# Side-chain swaps in a nanobody against ribosomal protein uS11

The target, bacterial small ribosomal subunit protein uS11: MVTTEKTTPTKKKKSKFQPRLLKGRGQAHIKSTYNNTIVSISDMNGNVICWSTSGRCGFKSAKKSTPYAAGVVVKTIAPQAKEAGIKEVDVLVRGIGPAREAAMRALAANGIQIVSIKDVTPVPHNGCRPKKPRRV

The starting nanobody (VHH): QVQLVESGGGLVQAGGSLRLSCAASGSNFRKMAIGWYRQAPGKQREVVATSDILGTPKYADSVKGRFTISRDNDKNTVDLQMNNLKPEDTADYYCRARGSRNFRETLDYWGQGTQVTVSS

Backbone model:
Amino acid sequence: MVTTEKTTPTKKKKSKFQPRLLKGRGQAHIKSTYNNTIVSISDMNGNVICWSTSGRCGFKSAKKSTPYAAGVVVKTIAPQAKEAGIKEVDVLVRGIGPAREAAMRALAANGIQIVSIKDVTPVPHNGCRPKKPRRV
Amino acid sequence: QVQLVESGGGLVQAGGSLRLSCAASGSNFRKMAIGWYRQAPGKQREVVATSDILGTPKYADSVKGRFTISRDNDKNTVDLQMNNLKPEDTADYYCRARGSRNFRETLDYWGQGTQVTVSS
């Protein structure tokens, strides 16, 4: 949340700041493309707090979509997310491959708990058969 | 439609141990982050330990090294092993399950709690 206008120094603690993250819950968006891995962390309203990509982390070509690169991307942004108060995330994941699982595991390894995962990849219904689901 | 039932609370002397258990029913346990919270009289409820949906544990600083959270997906339970208990651990302990329904709704359920008293 922004201090309204003028001076940055009004950021000194002591004001009745309205925390937008009272529960420390945010969203993590993981997008795996054929030549990049993009991870962003936002508040529950979708306002992005921090983000990076495997390309911004210095990986090139096929290495951009590896599990290792995904881990480095998350390690790069996790401190800023935690400093902003994010303790847990709903994960929205798009794309196929081991990089997306590695990014999710890296979130947890860096202290950002995962409370849900939603796969929003647009795919036909014939690749993976779901195991018998358990419900209510 | 998730019910959480805590058990294992009681009276114990300082330095002792207790094991709390949270049994979940009527839900897809594997898709929920489940954790333990506590509330001492006159204080706000605080997180003690959580296990996210990947099974990764996280602990409050005040209990690290003394408490261990464990998850059993076959029994639909999340246990909290509490060792080297101190009087400041005295509180009502609550199990909480968090998740989503059909990828649209945030789910948040609490148990009724179990009392832990640590005597000096």

The site centers on the target's Q113–V115 loop and the strand that follows, S116–K118. The binder's CDR2 lies along this stretch: I53 pairs backbone to backbone with target I114, while binder T50, D52, T56 and K58 gather around target Q113. Binder L54 reaches the helix carrying target M104 and R105, and A33 of CDR1 rests on target V115. From CDR3, R98 forms a salt bridge with target E88, and F103 leans on target K118.

Every structure and binding effect here is computed, not measured. Numbering runs sequentially along each chain, with no antibody scheme. All swaps are in the binder, and each variant is compared with the baseline, the best design up to that point.

## K58R+T106S

Making K58R+T106S would probably compromise binding. R58 keeps the lysine's hydrogen bond to the target's G111 backbone and its contact with Q113, and lies closer against G111. S106, like the threonine, only grazes target R25. The binder shifts, but these contacts do not explain the loss or assign it to either swap.

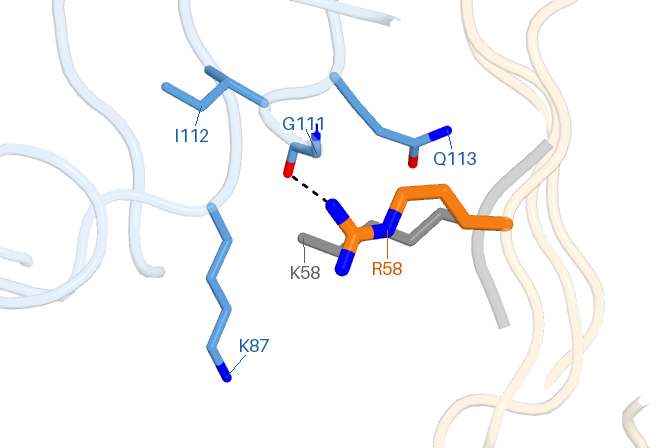
K58R beside target K87, G111, I112 and Q113, with the old side chain gray, the new one orange and target residues blue. Throughout, dashed lines are the polar contacts of just the one model drawn; only those that persist from model to model count as bonds in the text.

## N28E+L54D

For N28E+L54D, the predicted verdict is a severely impaired binder, with no reliable placement on the target. N28 has no steady contact to lose, whereas L54 sits against target M104, R105 and I114. A carboxylate in that largely nonpolar spot is the likelier culprit, even with an arginine nearby, though the swaps are not separated.

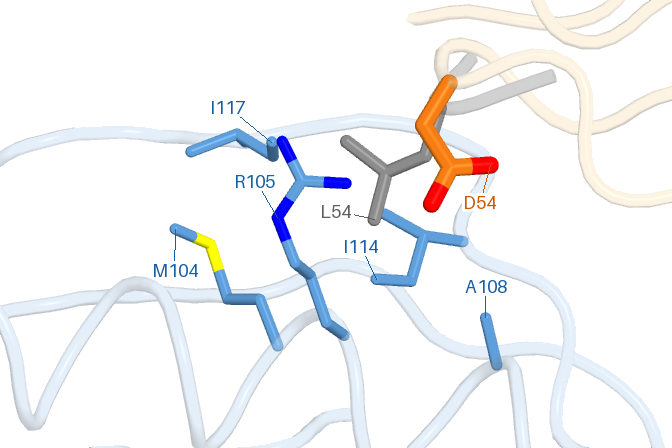
L54D overlaid on the baseline pose, near target M104, R105, A108, I114 and I117.

## T106P

T106P increases the binder's predicted affinity. The threonine only brushes target R25, while the proline settles against target L22. The pose adjusts, and binder F103 gains contact with target V91. Proline offers a nonpolar ring and restricts the backbone, so it may both suit the leucine and steady CDR3. This variant becomes the baseline.

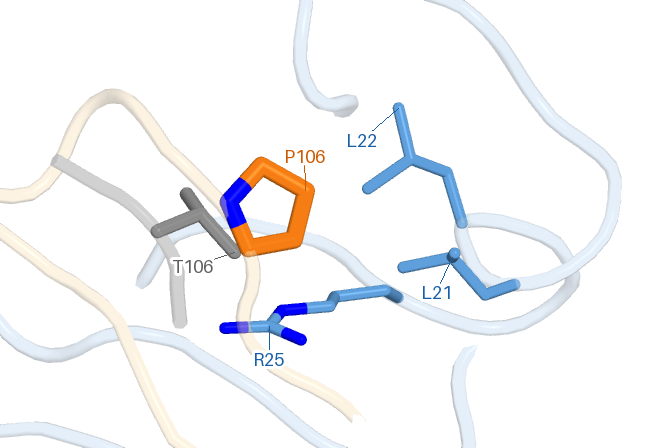
T106P with target L21, L22 and R25.

## R98P

With R98P, binding would probably stay about the same. Proline keeps the contact with target V115 but gives up the salt bridge to E88. As the binder moves, F103 leaves target D90, V91 and L92, while framework Y37 meets target L22, and framework R45 and Y94 meet target F17. The gains may offset the losses; the baseline keeps R98.

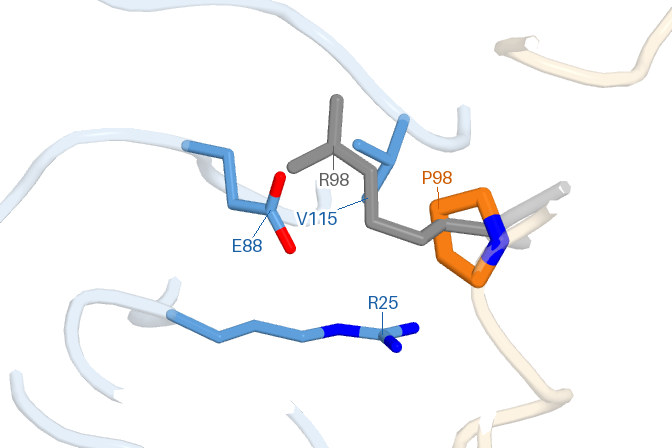
R98P near target R25, E88 and V115, with the earlier binder overlaid on the new pose.

## I53D

The call on I53D is a far weaker predicted binder, and no convincing complex emerges. In the baseline, I53 hydrogen-bonds through its backbone to target I114 and covers I114 through I117. Aspartate could in principle make the same backbone bond, so the trouble is probably the cost of burying a charge against this hydrophobic stretch.

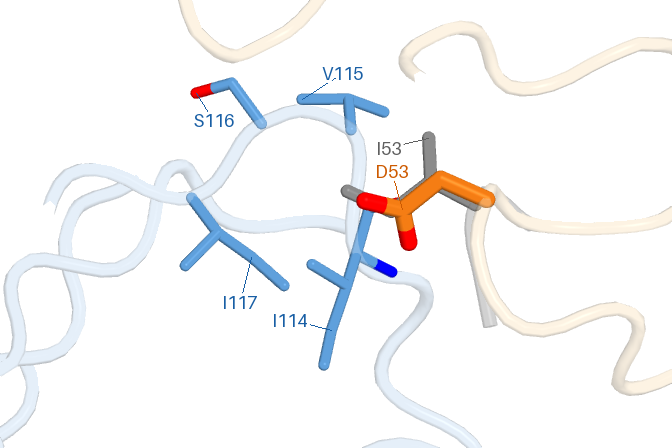
I53D overlaid on the baseline pose, beside target I114, V115, S116 and I117.

## A33D

A33D sharply lowers predicted affinity and leaves the binding mode undefined. The alanine's methyl group rests directly on target V115. An aspartate there would have to shed water against a valine, which offers nothing to a charge.

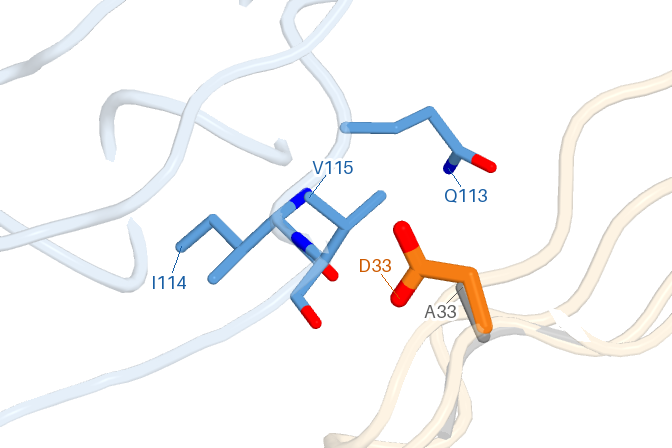
A33D overlaid on the baseline pose, facing target Q113, I114 and V115.

## G99T+S100G

G99T+S100G would likely weaken binding, although this prediction is uncertain. The backbone of G99 hydrogen-bonds to target R25; T99 loses that bond and only skims R25 and V115. Position 100 remains marginal. In the shifted pose, binder R98 approaches the like-charged target R25, and F103 leaves target D90, V91 and L92. Glycine may permit a loop shape that threonine resists, but neither swap is isolated.

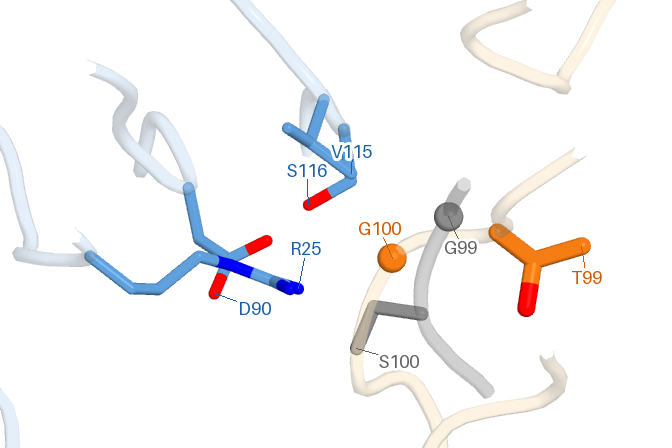
G99T+S100G with target R25, D90, V115 and S116.

## A33W

A33W comes out as an impaired binder in the prediction. Tryptophan keeps the contact with target V115 and adds a hydrogen bond to Q113, but CDR3 pays for it. G99 loses its bond to target R25, P106 leaves target L22, and R98 comes close to R25's positive charge. The large ring seems to disturb the neighboring loop, suggesting that size matters here as well as charge.

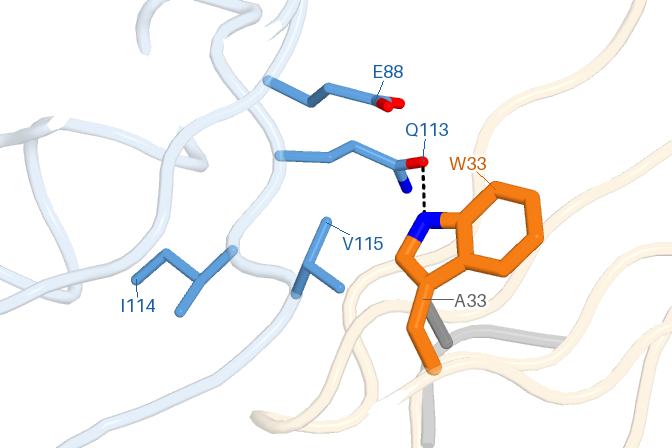
A33W among target E88, Q113, I114 and V115.

## S51G+F103H

Together, S51G+F103H greatly reduce computed affinity, and the binder finds no dependable position. S51 hardly reaches target Q113, but F103 spreads across target Q27, D90, V91, L92 and K118. The smaller, more polar histidine may cover that surface poorly, while glycine could also loosen CDR2.

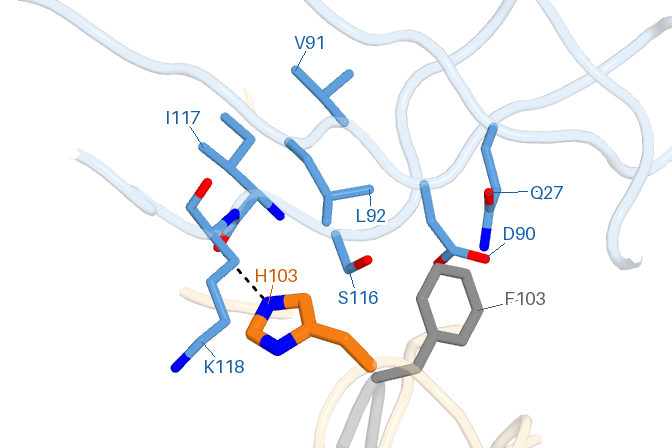
F103H with target Q27, D90, V91, L92, S116, I117 and K118.

## S51D+G99A

If S51D+G99A were introduced, binding would be expected to suffer badly. The complex is too uncertain to read new contacts from. Aspartate puts a charge beside CDR2's contact residues, and alanine adds a methyl where G99's backbone binds target R25. A preference for glycine would fit the G99T variant too, but both carry a second swap.

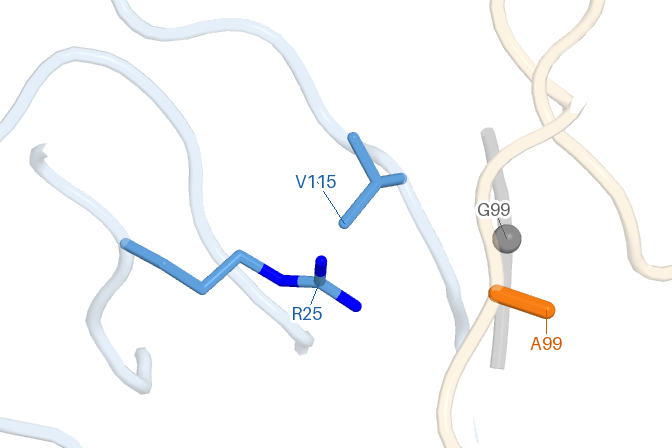
G99A near target R25 and V115.

## L54V+F103Y

The predicted result for L54V+F103Y is a much poorer binder, without a trustworthy docking. Both swaps look conservative, but both alter well-engaged residues. Valine shortens the reach toward target M104 and R105, and tyrosine adds a hydroxyl to the ring lying over target D90, V91 and L92. Either could be responsible.

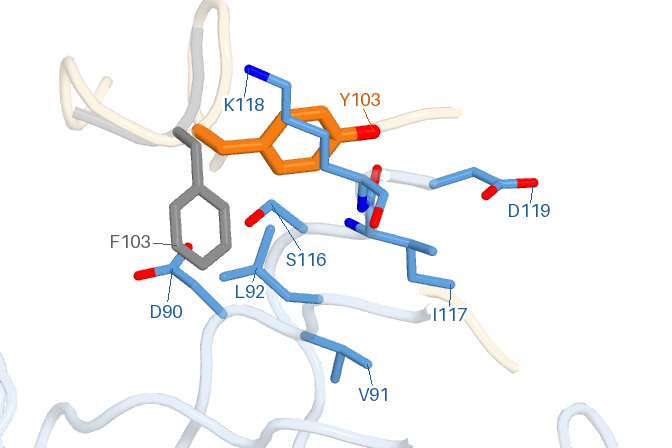
F103Y overlaid on the baseline pose, near target D90, V91, L92 and S116 through D119.

## L54I

On its own, L54I decreases modelled affinity. Isoleucine retains target R105 and I114 but loses M104. The two side chains have the same size and similar hydrophobicity, so shape is the likely issue: leucine branches farther from the backbone, which appears to help it reach the methionine.

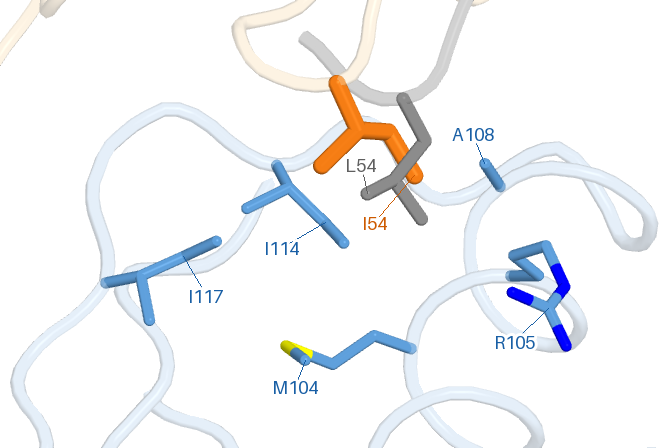
L54I against target M104, R105, A108, I114 and I117.

## A33K+S100E

A33K+S100E would probably damage binding heavily, and the prediction settles on no clear arrangement. Lysine brings both length and charge to the spot against target V115, in line with the other losses at binder position 33. Glutamate may contribute, since the S100 it replaces lies at the edge of the acidic target D90.

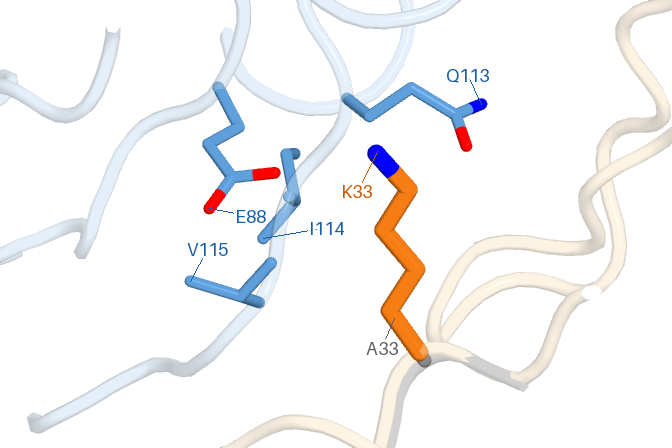
A33K overlaid on the baseline pose, near target E88, Q113, I114 and V115.

## N102W

For N102W, the forecast is a weaker binder. The asparagine only grazes target K118, whereas tryptophan lies across D90, L92 and K118. The binder shifts and P106 gains target R25, but F103 loses target D90, V91 and L92. The new ring apparently displaces its neighbor from much the same surface, and the exchange does not pay.

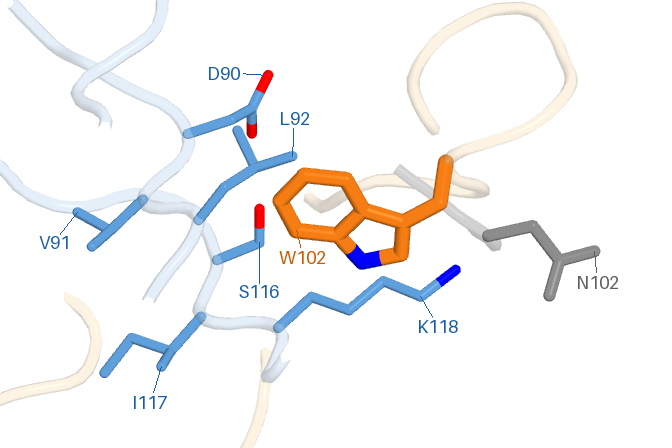
N102W with target D90, V91, L92, S116, I117 and K118.

## I53V+K58L

I53V+K58L raises the binder's predicted affinity. V53 keeps the backbone bond to target I114 and the contacts with I114, V115 and I117, dropping only S116. L58 stays against target Q113 without the lysine's hydrogen bond to G111. Fewer contacts do not obviously explain a gain; a snugger fit at 53 or removal of a flexible, charged side chain at 58 might. Both swaps enter the baseline, with the credit undivided.

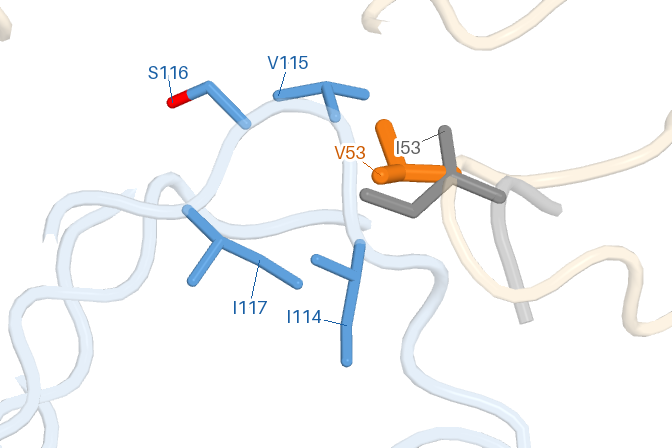
I53V along target I114, V115, S116 and I117.

## R98P+N102G

Adding R98P+N102G would probably leave binding essentially unchanged. P98 again keeps target V115 and loses E88, but in the shifted pose binder R96 takes over the salt bridge, and the backbone of D52 bonds to target Q113. Against that, L54 loses target I117, F103 loses target D90 and V91, and G102 makes no steady contact. This looks like another even trade, and the baseline stands.

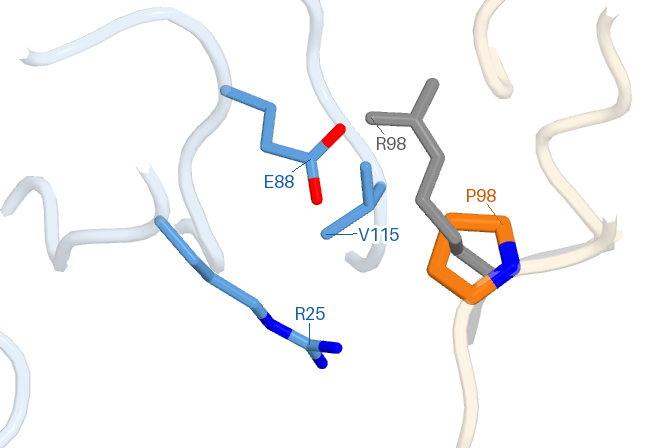
R98P near target R25, E88 and V115, with the earlier binder overlaid on the new pose.

## L54F+R98K

The prediction marks L54F+R98K as an impaired binder. F54 keeps the leucine's contacts and adds target E101, while K98 preserves the salt bridge to target E88 and the contact with V115. Farther off, P106 loses target L22. That may matter, as may a bulky ring beside the helix, but the contacts do not single out a cause.

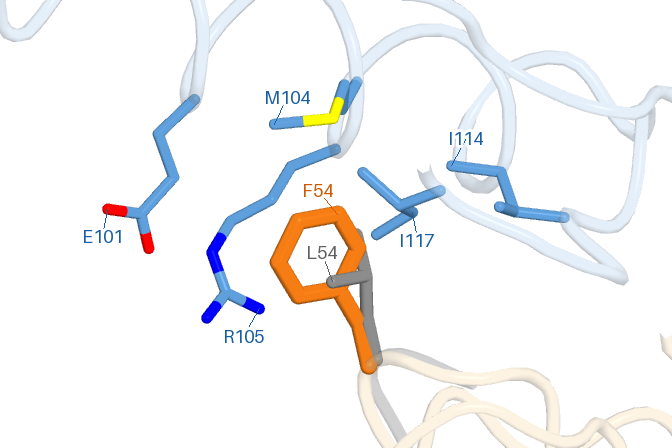
F54 of the L54F swap beside target E101, M104, R105, I114 and I117.

## S100G+N102R

S100G+N102R lowers computed affinity. G100 is as peripheral as the serine, and R102 gives up a faint touch on target K118 without finding a partner. The pose moves: R98 nears the positive target R25, L54 loses target I117, and F103 loses target D90 and V91. Since R98P tolerates similar losses, the difference may be that nothing compensates here and like charges are brought together.

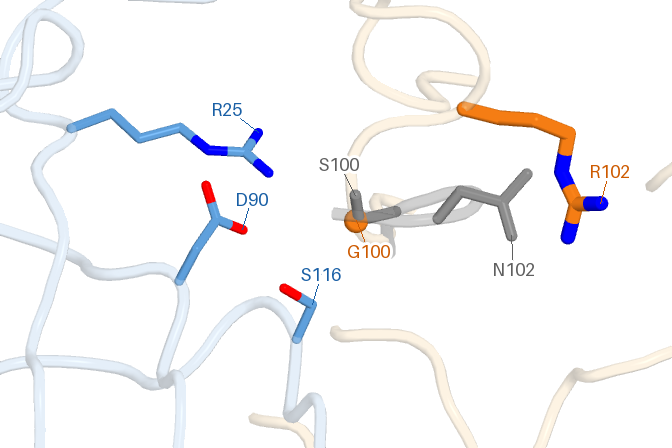
S100G+N102R with target R25, D90 and S116.

## The resulting design

The best design carries I53V+K58L+T106P. It is predicted to bind far better than the starting nanobody, with a confidently modelled interface.

Its sequence: QVQLVESGGGLVQAGGSLRLSCAASGSNFRKMAIGWYRQAPGKQREVVATSDVLGTPLYADSVKGRFTISRDNDKNTVDLQMNNLKPEDTADYYCRARGSRNFREPLDYWGQGTQVTVSS

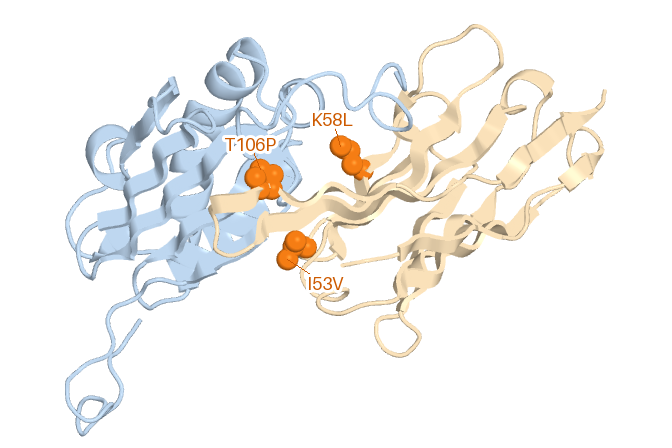
The final complex, with the target pale blue, the binder pale orange and side chains that differ from the start as orange spheres.

## What uS11 wants from a binder

The predictions favor a close, nonpolar fit around target I114–I117. Binder position 53 wants a branched aliphatic residue, valine or isoleucine, with its backbone paired to target I114. Leucine does best at 54, reaching target M104 and R105, and a small alanine at 33, against target V115. Binder T50, D52 and T56 supply hydrogen bonds around target Q113 and I114, though they were never varied. Leucine at 58 is favored in company with V53.

In CDR3, the predictions favor proline at 106 against target L22. They also support keeping F103 over target D90–L92 and K118, and G99 beside target R25, although those two were only changed in pairs. The salt bridge from R98 to target E88 appears dispensable when other contacts replace it.

Avoid charge at binder positions 33 and 53, and probably 54, along with bulk at 33 or 102 and loop changes that bring R98 toward target R25. An added contact is no guarantee of better predicted binding when it unseats a neighbor.